Minibinder design against a Chloroflexota type II toxin-antitoxin system HicA family toxin

Target sequence: MSKKPEKTFALIFEKPDRNDIDWDDFITLLIYLGASIRQQGGSAHGIKLRNEYAVFHKPHPGHTLYQADLKRIRRFFTNAAIKKVEK

Starting binder: MSARFRRLLRKVSRRDGVDPDGPFRRAFAELLDRNLRAFPDAVMTERQLRLIRRAARERYREEARARAR

All structures and binding outcomes here are computed predictions, not measurements.

Trial 1. The binder changes are N35->V, L51->Q and E58->S. N35 touches target S36 and hydrogen-bonds to the target I37 backbone, L51 rests on target D24 and I27, and E58 on target P5 and Y32. Introduced together, the changes severely compromise predicted affinity. No reliable binding pose emerges, and no single change can be blamed.

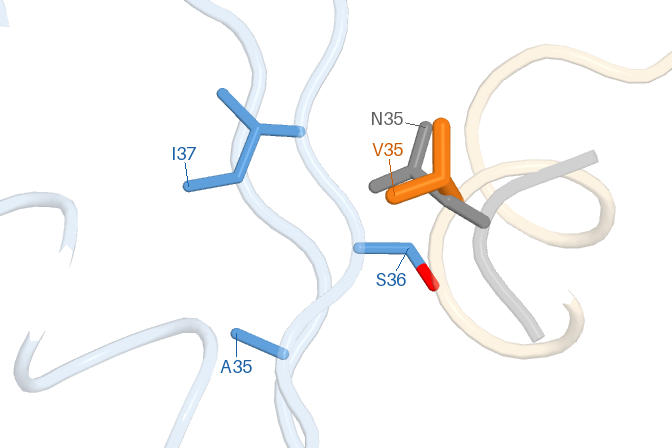
N35->V overlaid on the earlier pose near target A35, S36 and I37, with the old side chain gray, the new one orange and target residues blue. Throughout, dashed lines are the polar contacts of just the one model drawn; some don't hold up in repeat predictions, and the text doesn't count them.

Trial 2. The changes are A38->I, R59->Y and E63->D. The binder's A38 backbone hydrogen-bonds to target K48, R59 lies against target Y32 and bonds to its backbone, and E63 grazes target K87. The variant is predicted to perform far worse than the best design so far. Its placement is too uncertain to show why.

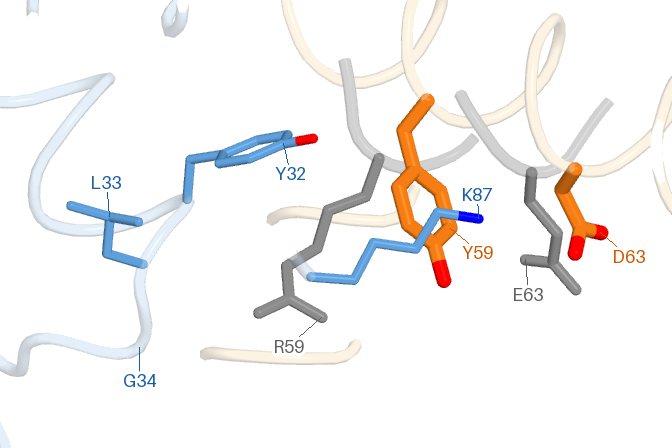
R59->Y and E63->D overlaid on the earlier pose near target Y32 and K87.

Trial 3. Binder helix 3 takes L51->Q, E58->W and R59->M, replacing residues that touch target D24, I27, P5 and Y32. The bottom line is poorer predicted binding. W58 adds contacts with target S2, K3 and K4, but Q51 leaves target D24, M59 lacks the backbone hydrogen bond, and binder R54 loses its salt bridge to target D25. These losses may outweigh the added packing.

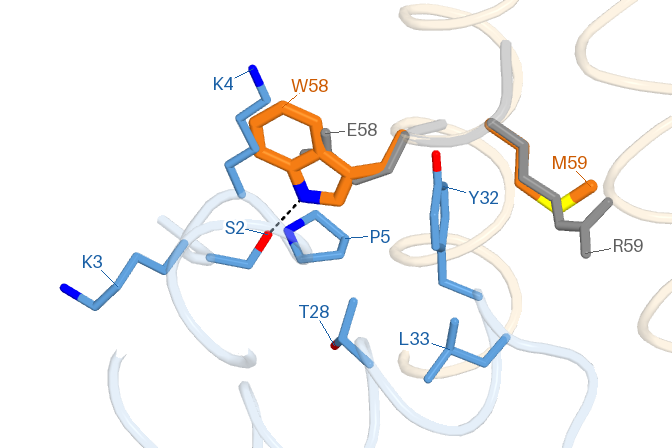
E58->W and R59->M with target S2, K3, K4, P5 and Y32.

Trial 4. The changes are N35->R, I52->S and R59->F. N35 and R59 hydrogen-bond to the target backbone at I37 and Y32 respectively, and I52 sits against target I31. The prediction marks this as probably a much worse binder. No dependable pose is found, though disturbing two hydrogen bonds and a hydrophobic contact is a plausible cause.

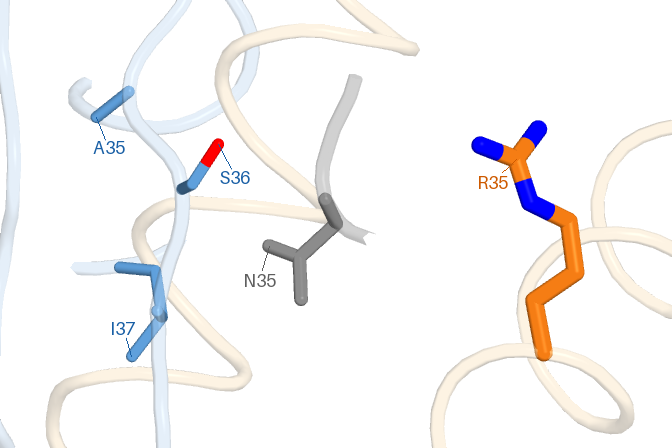
N35->R overlaid on the earlier pose near target A35, S36 and I37.

Trial 5. Binder helix 3 takes R50->M, R54->Y and A55->D. R50 has no consistent target contact, R54 bonds to target D25 and T28, and A55 nestles against target I31 and Y32. Applied to the best design so far, the changes strongly disfavor modelled binding. The pose is uncertain, but removing a salt bridge and pressing a charge against hydrophobic residues could both hurt.

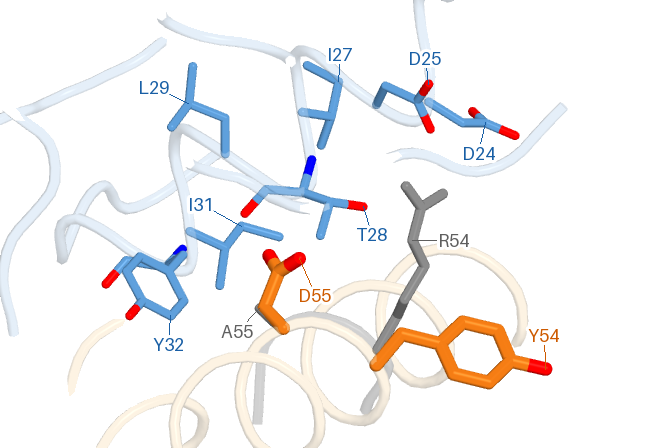
R54->Y and A55->D overlaid on the earlier pose near target D25, T28, I31 and Y32.

Trial 6. The changes are L31->D, R34->H and E58->L. Binder L31 touches target I31, R34 meets target G34 and S36, and E58 lies on target P5 and Y32. With these introduced, predicted affinity is compromised. H34 adds hydrogen bonds and L58 keeps the packing, but D31 only brushes target I31, which binder I52 also leaves. Uncovering that hydrophobic residue may be the cost.

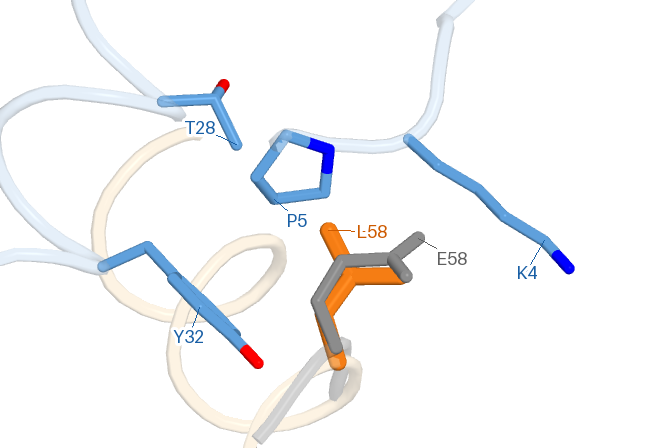
E58->L with target K4, P5, T28 and Y32.

Trial 7. I52->M changes a helix 3 residue that rests on target I31. The variant is predicted to perform on par with the best design so far, and is not kept. M52 makes the same contact, suggesting that either hydrophobic side chain serves. Elsewhere, binder E58 gains a salt bridge to target K4, and binder A38 loses its bond to target K48.

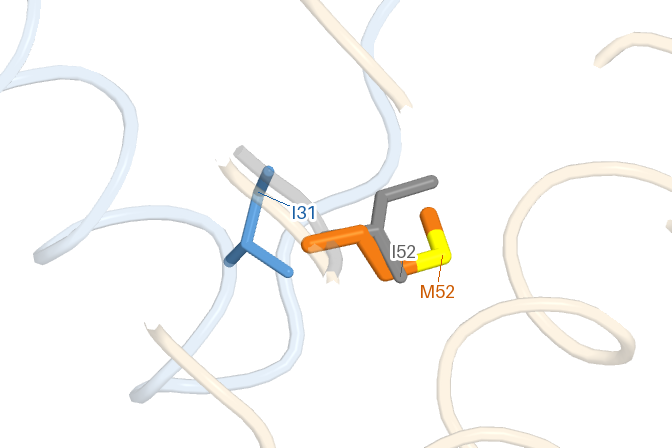
I52->M with target I31.

Trial 8. The changes are R34->Y, F39->L and Q48->T. Binder R34 touches target G34 and bonds through its backbone to target S36. Loop residue F39 covers target S36, I37, R38 and K48, and binder Q48 hydrogen-bonds to the target I37 backbone. The upshot is much poorer predicted binding. Y34 loses the hydrogen bond, L39 reaches only target I37 and R38, and T48 makes no lasting contact. Together they probably loosen the hold on the target's strands.

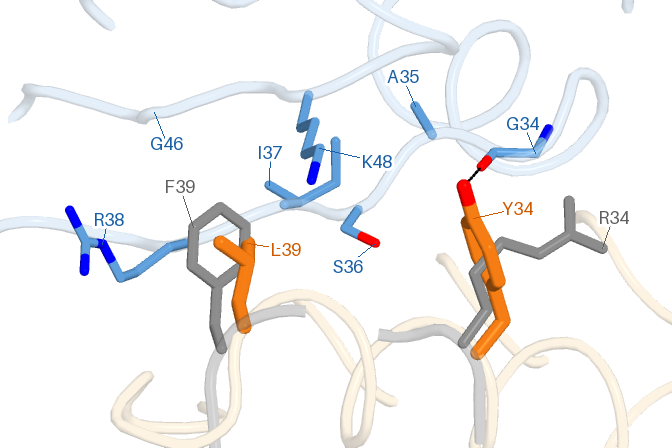
F39->L and R34->Y with target G34, S36, I37, R38 and K48.

Trial 9. K11->R changes a helix 1 residue with no regular target contact. The prediction reads as probably neutral, and the change is not kept. R11 also stays off the target and preserves the charge, which likely explains the result.

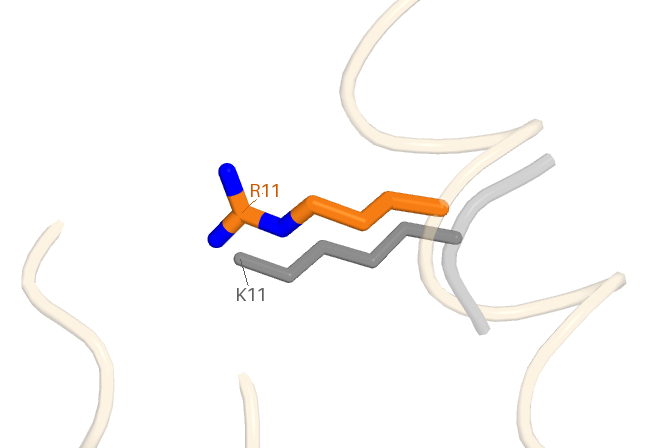
K11->R, with no target residue close enough to draw.

Trial 10. V18->I changes a binder loop residue outside the interface. Applied to the best design so far, it is predicted to be binding-neutral and is not adopted. I18 gains no target contact, so its slight extra bulk presumably matters little.

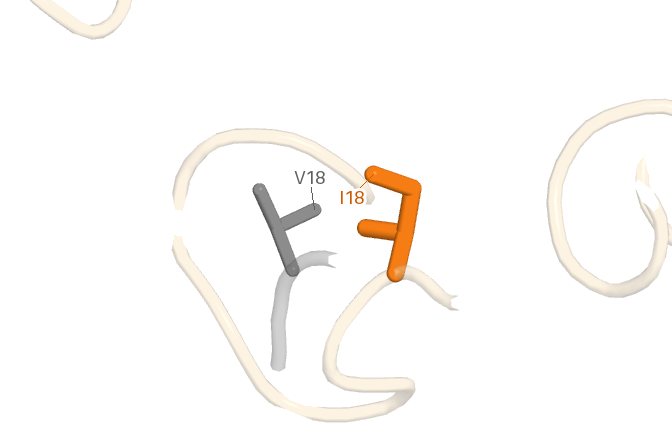
V18->I, with no target residue nearby.

Trial 11. D16->L changes a helix 1 residue that makes no lasting target contact. Introduced into the binder, it improves predicted affinity and is carried forward. L16 also stays off the target, while binder E58 gains a salt bridge to target K4 and binder E62 no longer sits near the like charge of target E6. The effect is probably indirect, perhaps through the binder's fold, since the same bridge appears without benefit in trial 7.

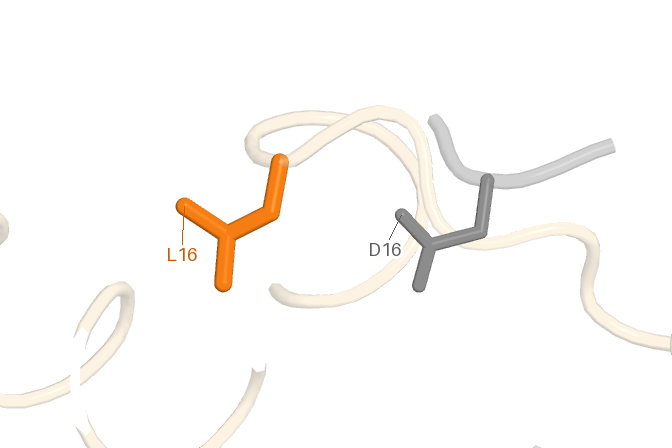
D16->L, with the earlier binder overlaid on the variant's pose and no target residue nearby.

Trial 12. R53->A shortens a helix 3 residue with no consistent target contact. The variant is predicted to perform worse than the best design so far. A53 makes no contact either, so the interface contacts do not explain the loss.

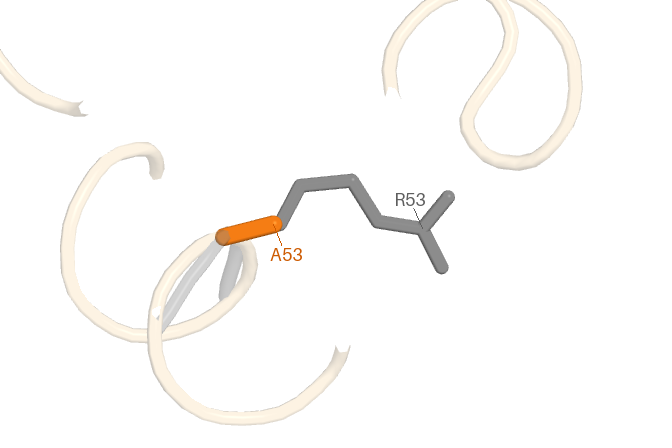
R53->A, with no target residue close enough to draw.

Trial 13. N35->E changes the helix 2 residue that touches target S36 and hydrogen-bonds to the target I37 backbone. The bottom line is far poorer predicted binding. E35 keeps both contacts and also leans on target I37, but binder R47 stops packing against target K58 and binder E58 loses its bridge to target K4. These shifts hardly explain so large a drop; a longer, charged side chain may fit poorly beside the strand's backbone.

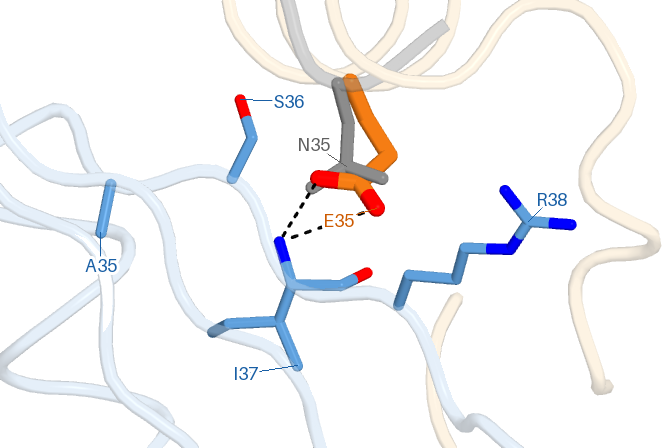
N35->E with target A35, S36, I37 and R38.

Trial 14. The changes are F39->H, R54->Q and R59->F. In the best design so far, F39 covers target S36 to R38, K48 and Y53. R54 pairs with target D25 and meets target S2, K3 and T28, while R59 holds target Y32. The prediction flags a probably much worse binder. No trustworthy pose emerges, but reduced hydrophobic packing and the loss of both arginines' polar bonds could contribute.

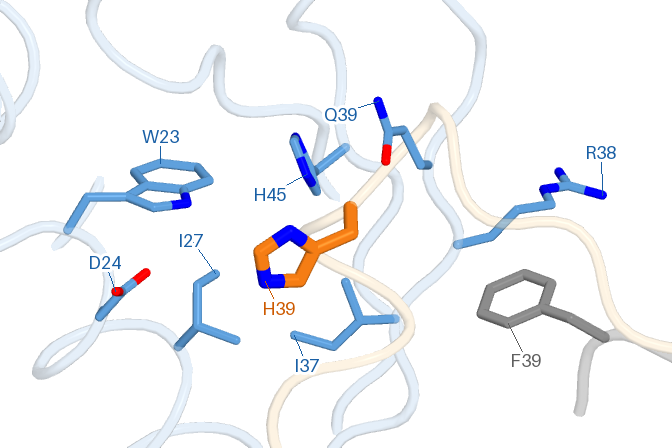
F39->H overlaid on the earlier pose near target I37, R38 and Q39.

Trial 15. The changes are R25->Y in helix 2, M44->L in a loop and I52->M in helix 3. Of the old residues, only I52 consistently touches the target, at I31. Applied to the best design so far, the changes favor predicted binding, and all are carried forward. M52 keeps that contact, while Y25 and L44 make none. The contacts do not explain the gain, and no single change can be credited, although I52->M alone is neutral in trial 7.

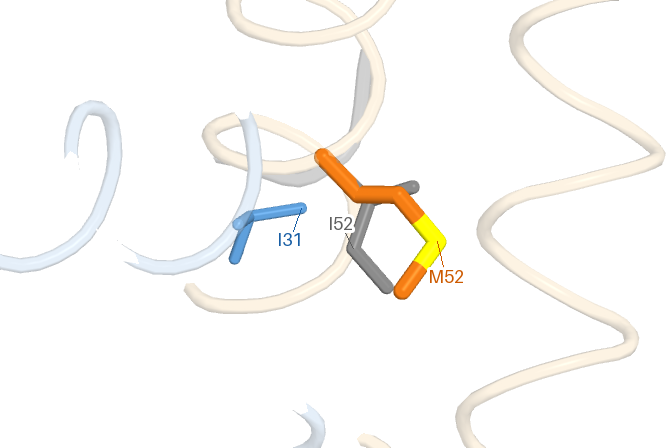
I52->M beside target I31.

Trial 16. L31->R changes the helix 2 residue lying against target I31. Introduced into the binder, it conserves predicted affinity and is not kept. R31 touches target I31 and Y32 and hydrogen-bonds to both backbones. However, binder R59 loses its bond to target Y32 and binder E58 its bridge to target K4, so gains and losses may cancel.

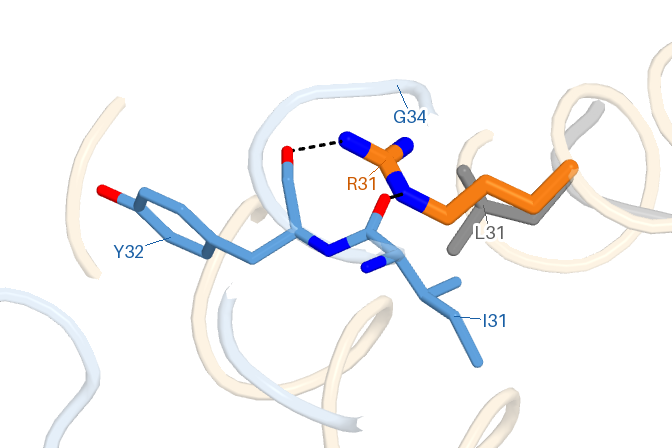
L31->R with target I31, Y32 and G34.

The overall best design comes from trial 15 and carries D16->L, R25->Y, M44->L and I52->M. It is predicted to bind far better than the starting binder, with a confidently modelled interface.

Final binder: MSARFRRLLRKVSRRLGVDPDGPFYRAFAELLDRNLRAFPDAVLTERQLRLMRRAARERYREEARARAR

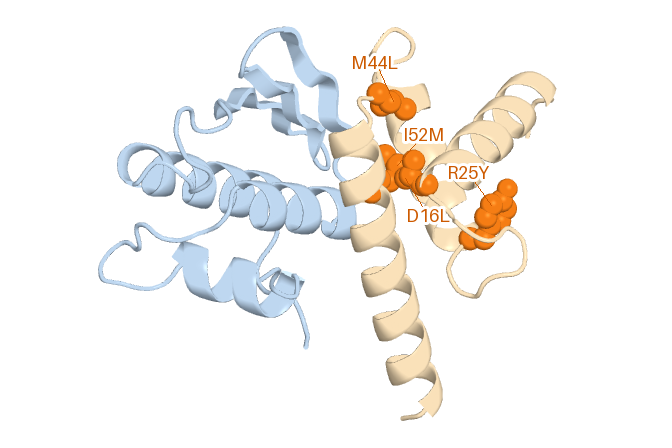
The final complex, with the target pale blue, the binder pale orange and side chains that differ from the start as orange spheres.

The predictions favor a binder that holds two target surfaces. Along the target strand from S36 to R38, they favor a large aromatic at binder position 39 and neutral amides, N35 and Q48, that hydrogen-bond to the backbone. Of these, only N35 is tested alone.

On the target helix from D24 to Y32, they favor hydrophobic side chains at binder 51 and 52, a small one at 55, and leucine or arginine at 31 to cover target I31. Around this patch, binder R47, R54 and E58 pair with target D24, D25 and K4 respectively, and binder R59 lies on target Y32. Most of these preferences are inferred from contacts and combined changes.

The predictions argue against glutamate at binder 35 and, less certainly, against aspartate facing target I31, smaller residues at binder 39, or losing the R54 salt bridge. Away from the interface, they favor leucine over aspartate at binder 16 and arginine over alanine at 53.